# Fitting a helical minibinder to a flavodoxin-like domain

The site on this flavodoxin-like domain-containing protein from a Clostridiales bacterium posed a mixed chemical problem. A greasy helical patch lay beside loops rich in glycine and serine, so a binder had to cover hydrocarbon without leaving nearby polar groups buried and unpaired.

Target sequence: MKVIIVYYTFGGETRKEAKRLAAELGVGTTLYEVREKKERSVLGSLFKGCYQAMRRKSSDIRTVSVNLGDYDRIIIGAPIWAEHPAPAFNAIVDHLPAGKEVELYFCSGSSGSETSKQGTIEMIEKKGCKVVSYRDVLTGKGLVKEKRTF

Starting binder, 78 residues: DKPLIRIFKTMFDFFFGDGDKEMVEALKMFSKISGKSAEELKEILKKELAKKFDENSEIYKDKVKFLNKIVELVKAQQ

Predicted starting complex, target first:
């Protein structure tokens, strides 16, 4: 069974979760970090990126050197911007082959992805894939475990 | 507007902790765009955080403490 974790990260939290998952899944798990072609200032990138995310726009990503069709399990990770997956997530979905089971995790400091969840699942289903796992991961300083007061 | 508040929350989440300069710039930008004062934006964000975090929790108190610091830094530049 071949497993890939393909993810976009802006502040490093999505990469951290990818590494945690890879350690849990064990030998033979591929990690692939997707990168956008252009760097921007942190503030400018977040502002424009949030509007792109809310409109489900794909950002322009560097060439993906792996073929997702080669993997039995595809795990996709991304940060949440303005309650939606970052634009690079949409670009990753554009690369999905039909007939795959997909697992999702999204990192945020507070908001999660509930507002966008159904639309995100539908986007992946339109590619001929099935979402079999969906997680919102609360990340950042002081958010792991002890911060669940609800 | 709801989209603008979502973007502001995203920037707060990203800069919370050690992003003082960036958060000062973000607060100034959002104040200009929205026409709301830094104090008004602070109260809006506190309400948004209370939807997710217990107001008595350490994480809520830490976030509000950071936000208060940013508001004071913005005021000091006036």
């Amino acid at each position: 069974m071949k497993v890939i974790i393909v993810y976009y990260t802006f502040g490093g939290e999505t990469r951290k979760e990818a590494k945690r998952l890879a350690a849990e899944l064990g030998v033979g798990t591929t990690l692939y970090e997707v990168r956008e072609k252009k760097e921007r200032s942190v503030l400018g990138s977040l502002f424009k990126g949030c509007y792109q995310a809310m409109r489900r726009k794909s950002s322009d990503i560097r060439t993906v050197s792996v073929n997702l069709g080669d993997y039995d399990r595809i795990i996709i990770g991304a940060p949440i911007w303005a309650e939606h997956p970052a634009p690079a997530f949409n670009a990753i979905v554009d690369h999905l082959p039909a007939g795959k089971e997909v697992e999702l995790y999204f990192c945020s400091g507070s908001s999660g992805s509930e507002t966008s969840k159904q639309g995100t699942i539908e986007m992946i289903e339109k590619k001929g894939c099935k979402v079999v796992s969906y997680r919102d991961v609360l990340t950042g300083k002081g958010l792991v475990k002890e911060k669940r007061t609800f | 507007d709801k989209p603008l508040i979502r973007i502001f929350k995203t920037m707060f989440d990203f800069f919370f902790g050690d992003g003082d300069k960036e958060m000062v710039e973000a607060l100034k930008m959002f104040s200009k765009i929205s026409g709301k004062s830094a104090e008004e934006l602070k109260e809006i964000l506190k309400k948004e955080l209370a939807k997710k975090f217990d107001e008595n929790s350490e994480i809520y108190k830490d976030k509000v403490k950071f936000l208060n610091k940013i508001v004071e830094l913005v005021k000091a530049q006036q």

Every structure and outcome here was computed, and no affinity was measured. Each candidate was built on the incumbent, the best design up to that point, and compared with it. Below, target residues are labelled as such, and all others belong to the binder.

At the start, helix 1 formed most of the interface, reaching from the target's hydrophobic Phe47 and Tyr51 to its Glu83 and Ser110. Helix 2 added cover over target Phe47.

## Lys9Leu/Gly17Ile/Asp18Tyr/Met29Arg

In helix 1, Lys9 formed a salt bridge with target Glu83, while Gly17 and Asp18 had no lasting contacts. Met29, in helix 2, rested on target Phe47. The binder carrying these edits was predicted to outperform the start, and it became the incumbent.

Ile17 reached target Glu13 and Gly140, and Tyr18 lay against target Gly11, hydrogen bonding to its backbone. Arg29 stayed on target Phe47, Leu9 gave up the salt bridge, and Lys63 gained a hydrogen bond to the backbone of target Gly109. The added coverage at the end of helix 1 plausibly helped, though this candidate could not apportion credit.

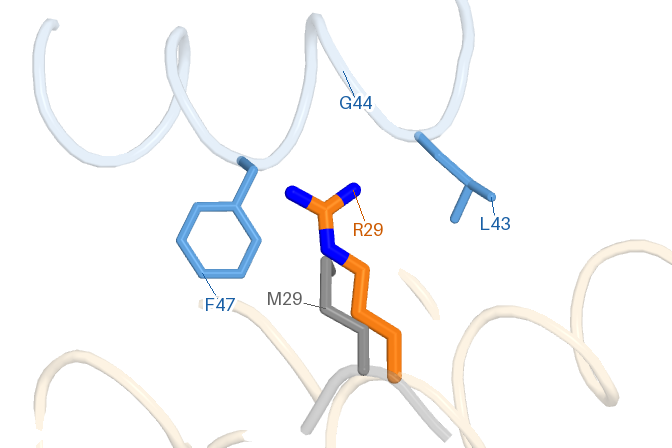
Met29Arg near target Leu43, Gly44 and Phe47, with the old side chain gray, the new one orange and target residues blue. Dashes in these pictures mark polar contacts in a single prediction; only those that persist from model to model count as bonds in the text.

## Leu9Met/Phe16Leu/Ile17Met/Ile59Leu

Leu9 only grazed the target, Phe16 leaned on target Lys141, and Ile17 met target Glu13 and Gly140. Ile59, in helix 4, was now out of contact. Relative to the incumbent, these edits made a poorer predicted binder and were dropped.

Met9 made a backbone hydrogen bond to target Ser110, Leu16 added target Gly140, Met17 moved to target Gly11, and Leu59 reached target Leu138 and Leu143. However, Ile7 and Met11 both left target Phe47. The new contacts may not have repaid that loss of hydrophobic burial.

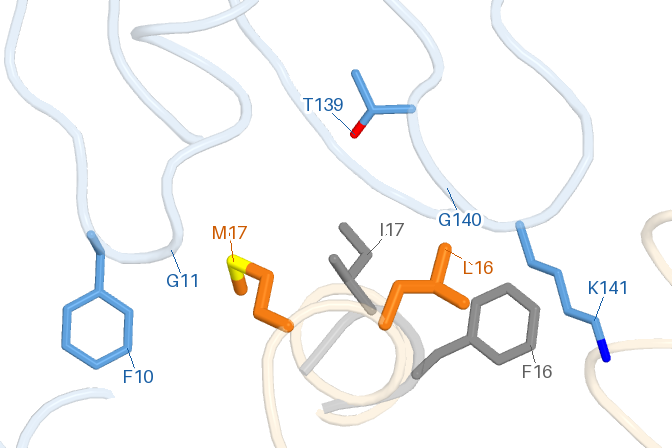
Ile17Met/Phe16Leu near target Phe10, Gly11, Gly140 and Lys141, with the old binder overlaid on the new pose.

## Phe12Tyr

Phe12, in helix 1, had no persistent contact with the target. The computed outcome of Phe12Tyr was a loss of binding, so phenylalanine stayed. Tyr12 did not engage the target either, leaving the result unexplained by the contacts.

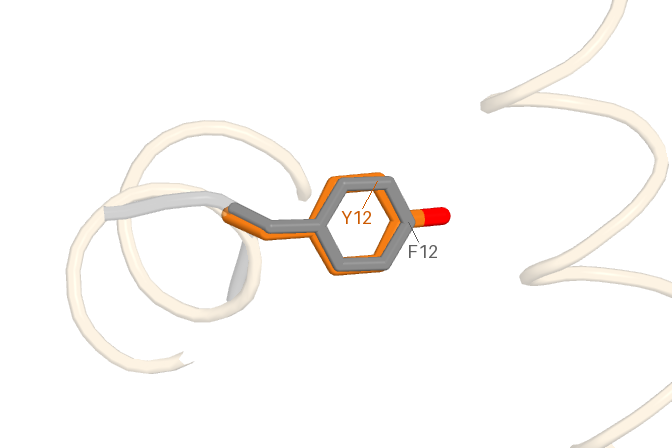
Phe12Tyr, with no target residue close enough to be drawn.

## Phe16Leu

This candidate changed only Phe16, whose ring lay against target Lys141. The calculations indicated that Phe16Leu disfavored complex formation, and it was not kept.

The binder shifted, placing Leu16 against target Gly140 and Lys145. Some contacts formed elsewhere, but Met11 left target Leu43 and Phe47, and Phe15 left target Val42. In this background, the smaller side chain seemed to reseat helix 1 at the expense of its hold on the greasy patch.

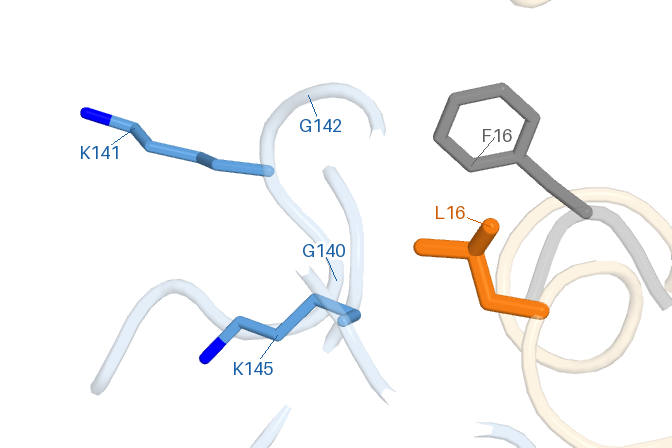
Phe16Leu beside target Gly140, Lys141, Gly142 and Lys145.

## Glu22Phe

Glu22, in helix 2, just brushed target Leu43. In the modelling, Glu22Phe appeared to be neutral for binding, and the incumbent stood.

The new ring covered target Val42 and Leu43, a sensible chemical match, but Phe14 lost its contact with target Val42. One aromatic contact may simply have replaced another.

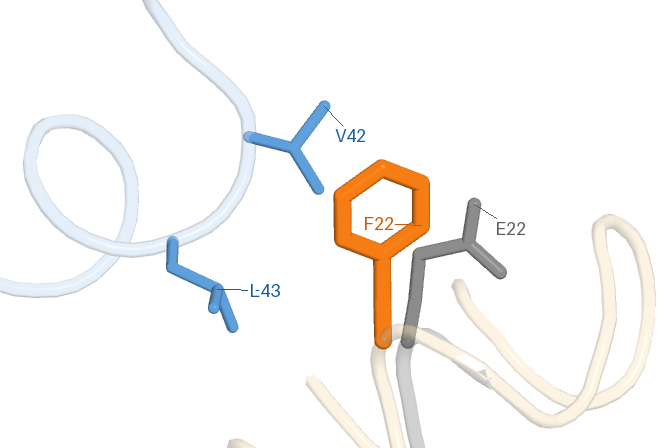
Glu22Phe next to target Val42 and Leu43.

## Tyr18Asp

This edit restored the original aspartate in place of Tyr18, which covered target Gly11 and hydrogen bonded to its backbone. Predicted binding worsened, so tyrosine was retained.

Asp18 formed a salt bridge with target Lys141, while Ile17 swapped its earlier partners for that same lysine and Phe15 left target Leu43. An exposed ion pair, competing with water, was probably worth less than a ring lying on the glycine loop. Because the edit was isolated, it supported a real contribution from Tyr18.

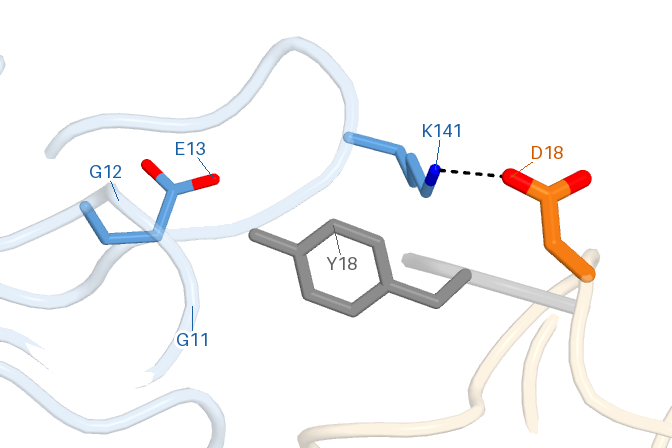
Tyr18Asp among target Gly11, Gly12, Glu13 and Lys141.

## Arg6Lys/Glu25Tyr/Lys52Glu/Ile59Glu

Arg6, in helix 1, lay on target Ala82 and paired with target Glu83. Glu25 skimmed target Leu43, Lys52 in helix 3 hydrogen bonded to the backbone of target Ser111, and Ile59 was free. This candidate was predicted to underperform the incumbent by a wide margin and was discarded.

Lys6 kept the salt bridge, Tyr25 settled on target Leu43, and Glu59 paired with target Lys145. Glu52 still touched target Ser110 but lost the hydrogen bond. Reversing that charge near an acidic target loop may have hurt, but the contacts hardly accounted for so large a drop.

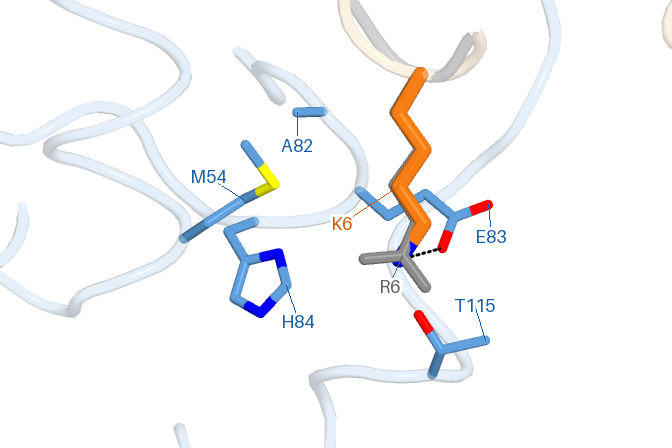
Arg6Lys near target Met54, Ala82, Glu83 and His84.

## Phe16Leu/Glu22Phe/Lys63Leu

Phe16 rested on target Lys141, Glu22 lightly touched target Leu43, and Lys63 in helix 4 hydrogen bonded to the backbone of target Gly109. Relative to the incumbent, these edits gave a better predicted binder, and all were carried forward.

The binder settled differently, with Leu16 on target Gly109, Phe22 on target Val42 and Leu63 on target Ser110. Phe12 now reached that serine too, and Asp13 bonded to the backbone of target Gly109, although Pro3 and Ile7 left target Met54.

Alone, Phe16Leu had been unfavorable and Glu22Phe neutral. That made Lys63Leu tempting to credit, but it was never tried alone, and the edits may have cooperated to fit the binder around the target's serine loop.

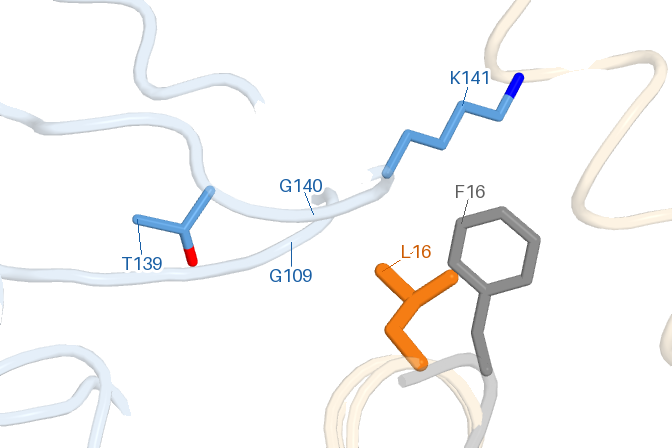
Phe16Leu beside target Gly109, Thr139, Gly140 and Lys141.

## Phe30Leu

Phe30, in helix 2, sat against target Phe47. The predicted outcome of Phe30Leu was a gain in binding, making this the new incumbent.

Leu30 kept the same partner. Pro3 gained target Tyr51, Ile7 regained target Cys50 and Phe12 reached target Gly109, while Asp13 lost a hydrogen bond to target Ser110. A smaller hydrophobe probably let helix 1 nestle closer while still covering the target's ring.

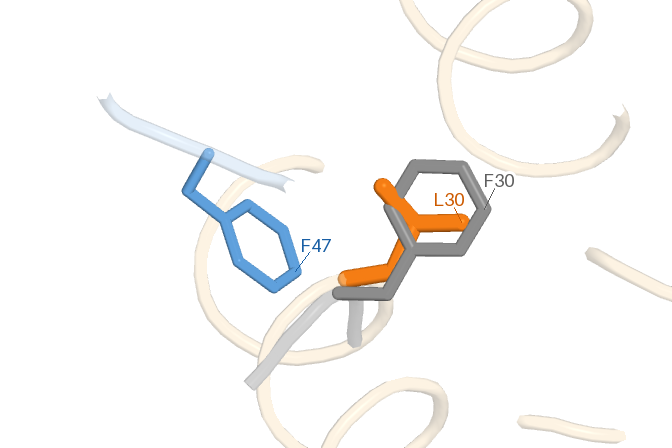
Phe30Leu against target Phe47.

## Ile17Gln/Ala26Thr/Arg29Trp/Leu30Met

Ile17 now contacted target Gly11 and Glu13. In helix 2, Ala26 sat at the edge of target Leu43, Leu46 and Phe47, and Arg29 and Leu30 covered target Phe47. The calculations indicated that these edits strongly disfavored complex formation, and they were rejected.

No reliable arrangement emerged, so new contacts could not be read. Crowding around target Phe47 was one possibility, and losing the hydrophobic Ile17 was another.

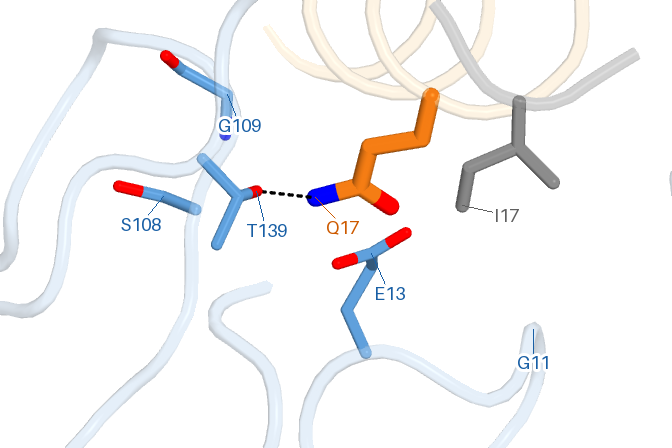
Ile17Gln near target Gly11, Glu13, Gly109 and Thr139.

## Phe12Tyr/Phe14Tyr/Tyr18Phe/Asp62Gln

Phe12 lay over target Gly109 and Ser110, and Phe14 sat among target Phe10, Val42, Ser45, Leu46 and Trp81. Tyr18 now touched target Val42, while Asp62 in helix 4 grazed target Lys141. In the modelling, this set appeared neutral for binding and was not adopted.

The rings largely kept their places, Tyr14 added hydrogen bonds to target Ser45 and Trp81, and Gln62 lost contact. Those bonds may only have repaid the cost of taking a hydroxyl out of water, or the edits may have offset one another.

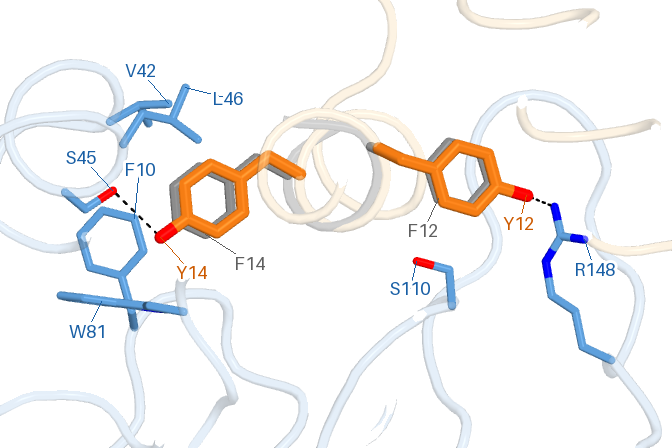
Phe14Tyr/Phe12Tyr with target Phe10, Val42, Ser45, Leu46, Trp81 and Ser110.

## Pro3Ala/Ile7Glu/Phe53Asn/Glu58Asn

Pro3 touched target Tyr51, and Ile7 nestled among target Phe47, Cys50 and Tyr51. Phe53, in a binder loop, lay on target Ser110, while Glu58 in helix 4 had no regular partner. Predicted binding worsened sharply, and the incumbent remained.

The complex could not be modelled with confidence. Ile7Glu was the chief suspect, since it put a carboxylate in a hydrophobic hollow, though removing the Phe53 ring could also have mattered.

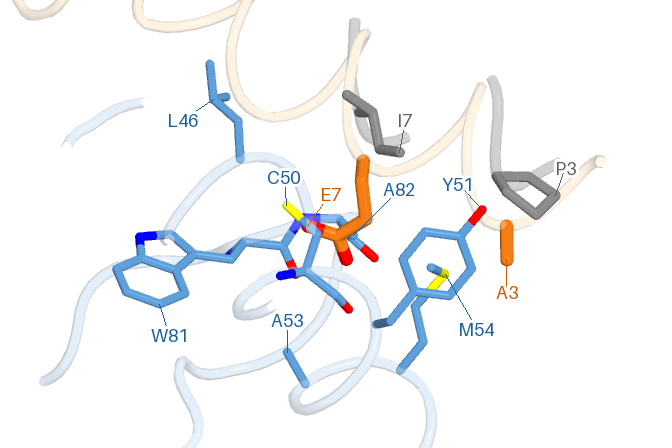
Ile7Glu/Pro3Ala overlaid on the earlier design's pose, near target Leu46, Cys50, Tyr51 and Met54.

## Leu9Ile

Leu9 had only glancing contact with target Glu83, Ser110 and Ser111. The binder carrying Leu9Ile was predicted to roughly match the incumbent, so leucine stayed.

Ile9 and Phe53 both met target Ser111, and Asp13 regained its hydrogen bond to target Ser110. Meanwhile Phe12 left target Gly109 and Leu63 left target Ser110. These small trades apparently cancelled at a peripheral position.

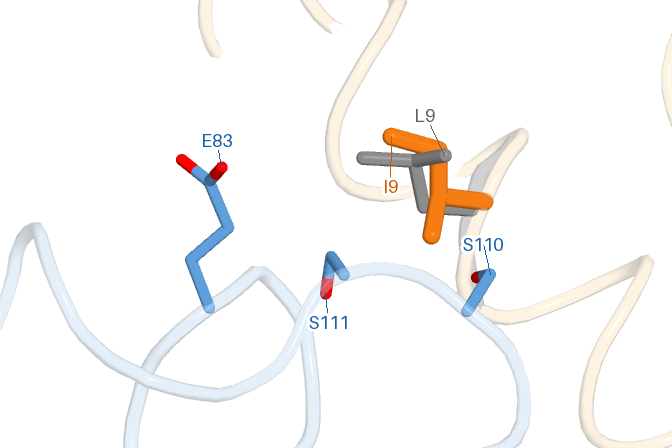
Leu9Ile near target Glu83, Ser110 and Ser111.

## Arg6Ala/Glu25Asp/Leu63Glu

Arg6 stretched across target Met54 and Ala82 to pair with target Glu83. Glu25 lay on target Leu43, and Leu63 on target Ser110. Relative to the incumbent, these edits made a poorer predicted binder and were set aside.

Ala6 kept only target Ala82, and the shorter Asp25 scarcely reached target Leu43. Glu63 hydrogen bonded to target Ser110, but Ile7 left target Cys50. Losing the salt bridge along with nonpolar coverage probably outweighed the new bond.

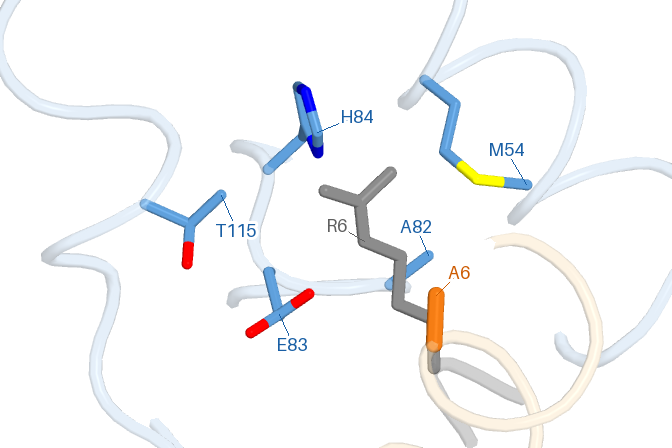
Arg6Ala near target Met54, Ala82, Glu83 and His84.

## Arg6Lys/Tyr18Leu/Phe53Tyr

Arg6 held its salt bridge with target Glu83, Tyr18 touched target Val42, and Phe53 covered target Ser110. The computed outcome was a large loss of binding, and none of these edits was kept.

This time Lys6 lost both the salt bridge and target Met54. Leu18 stayed on target Val42, Tyr53 bonded to the backbone of target Ser110, and Ile7 slipped off target Cys50. Both candidates containing Lys6 had fared much worse, hinting that arginine's reach and broad charged head mattered, though neither isolated the edit.

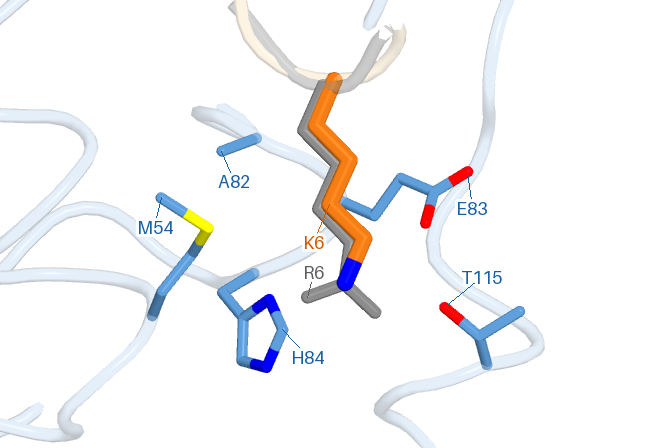
Arg6Lys with target Met54, Ala82, Glu83, His84 and Thr115.

## Leu16Phe/Phe22Tyr/Glu25Tyr/Arg29Met

Leu16 lay against target Gly109 and Gly140. Along helix 2, Phe22, Glu25 and Arg29 touched target Val42, Leu43 and Phe47, respectively. The calculations indicated that this combination heavily disfavored complex formation, so it was dropped.

Phe16 moved to target Leu143, Tyr22 hydrogen bonded to the backbone of target Val42, and Tyr25 and Met29 kept their predecessors' partners. Farther away, Pro3 and Ile7 left target Tyr51, and Ile7 also left target Cys50. The added bulk may have levered the start of helix 1 off the target.

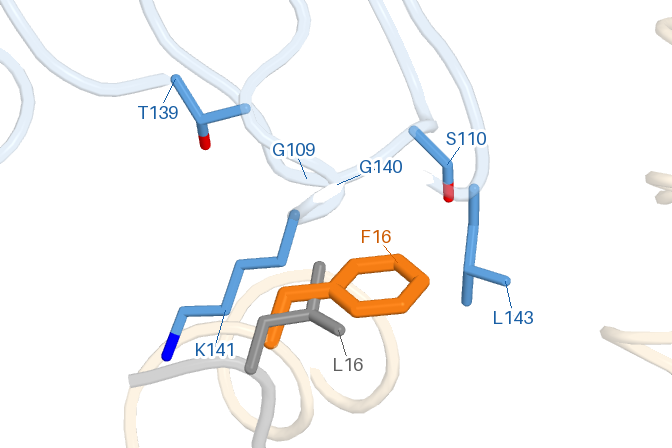
Leu16Phe among target Gly109, Gly140, Lys141 and Leu143.

## Leu9Pro/Thr10Val/Ala26Glu

Leu9 and Ala26 made only light contacts. Thr10 sat among target Leu46, Cys50 and Trp81 and hydrogen bonded to the backbone of target Ala82. In the modelling, these edits appeared to compromise binding severely, and they were rejected.

The prediction gave no trustworthy complex, and each edit offered a possible cause. Proline disrupts helices, valine lacks threonine's hydroxyl, and Glu26 would bring charge up to the greasy patch.

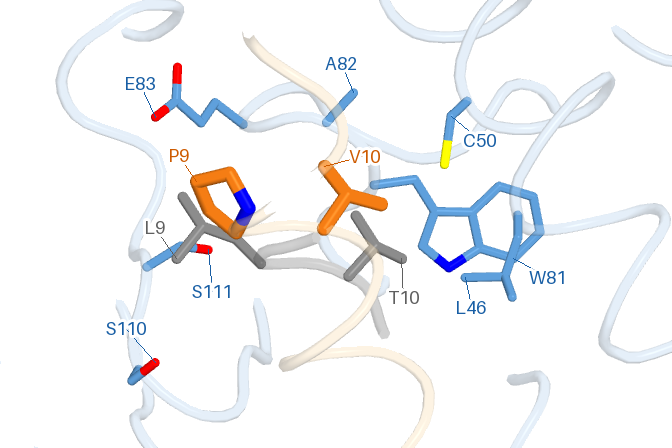
Thr10Val/Leu9Pro near target Leu46, Cys50, Trp81, Ala82 and Ser110.

## Asp13Ile/Phe14Tyr/Ile33Met

Asp13 touched target Ser108 and hydrogen bonded to the backbone of target Gly109. Phe14 occupied the pocket beside target Trp81, and Ile33 in helix 2 covered target Phe47. Predicted binding fell steeply, leaving the incumbent in place.

The binder's placement was too uncertain to interpret. Tyr14 had been tolerated in an earlier combination, so suspicion fell mainly on Asp13Ile, which removed a polar partner for the target's backbone. Ile33Met could not be excluded.

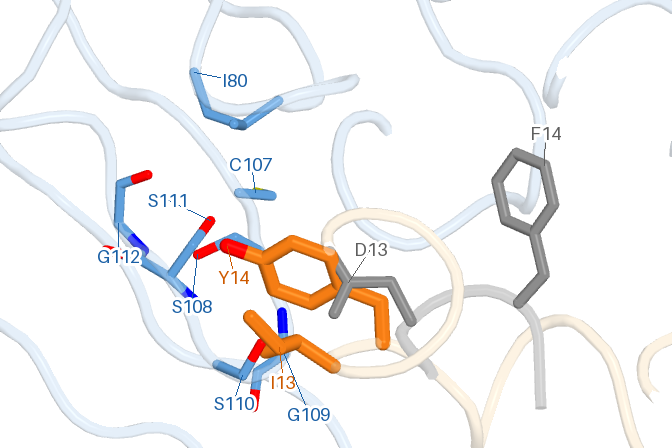
Phe14Tyr/Asp13Ile overlaid on the earlier design's pose, near target Ile80, Ser108, Gly109 and Ser110.

## The final design

The best design was the incumbent established by Phe30Leu. It carried Lys9Leu/Phe16Leu/Gly17Ile/Asp18Tyr/Glu22Phe/Met29Arg/Phe30Leu/Lys63Leu, had a confidently modelled interface, and was predicted to bind far better than the start.

Final sequence: DKPLIRIFLTMFDFFLIYGDKFMVEALKRLSKISGKSAEELKEILKKELAKKFDENSEIYKDLVKFLNKIVELVKAQQ

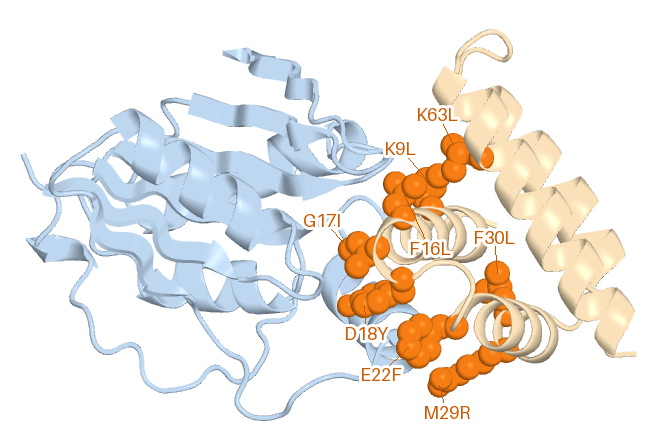
The whole final complex, with the target pale blue, the binder pale orange and side chains that differ from the start as orange spheres.

## What this target wanted from a binder

The predictions favored a well-fitted hydrophobic face. Ile7 sat among target Phe47, Cys50 and Tyr51, with Leu30 and Ile33 also covering target Phe47, and leucine beat phenylalanine at position 30. An aromatic ring at position 14 filled the pocket beside target Trp81, and tyrosine beat aspartate at position 18.

They also favored keeping polar partners for the loops: Arg6 for target Glu83, Thr10 for the backbone of target Ala82, and Asp13 for that of target Gly109. This evidence was less direct, because those residues changed only in combinations. Phe12, Leu16, Phe53 and Leu63 covered target Gly109 and Ser110, with Leu16 succeeding only alongside other edits.

The modelled results argued against charge facing the greasy patch at positions 7 and 26, proline in the middle of helix 1, and extra bulk along helix 2. New hydrogen bonds and salt bridges often came with no predicted gain, especially when helix 1 lost hydrophobic contacts at the same time.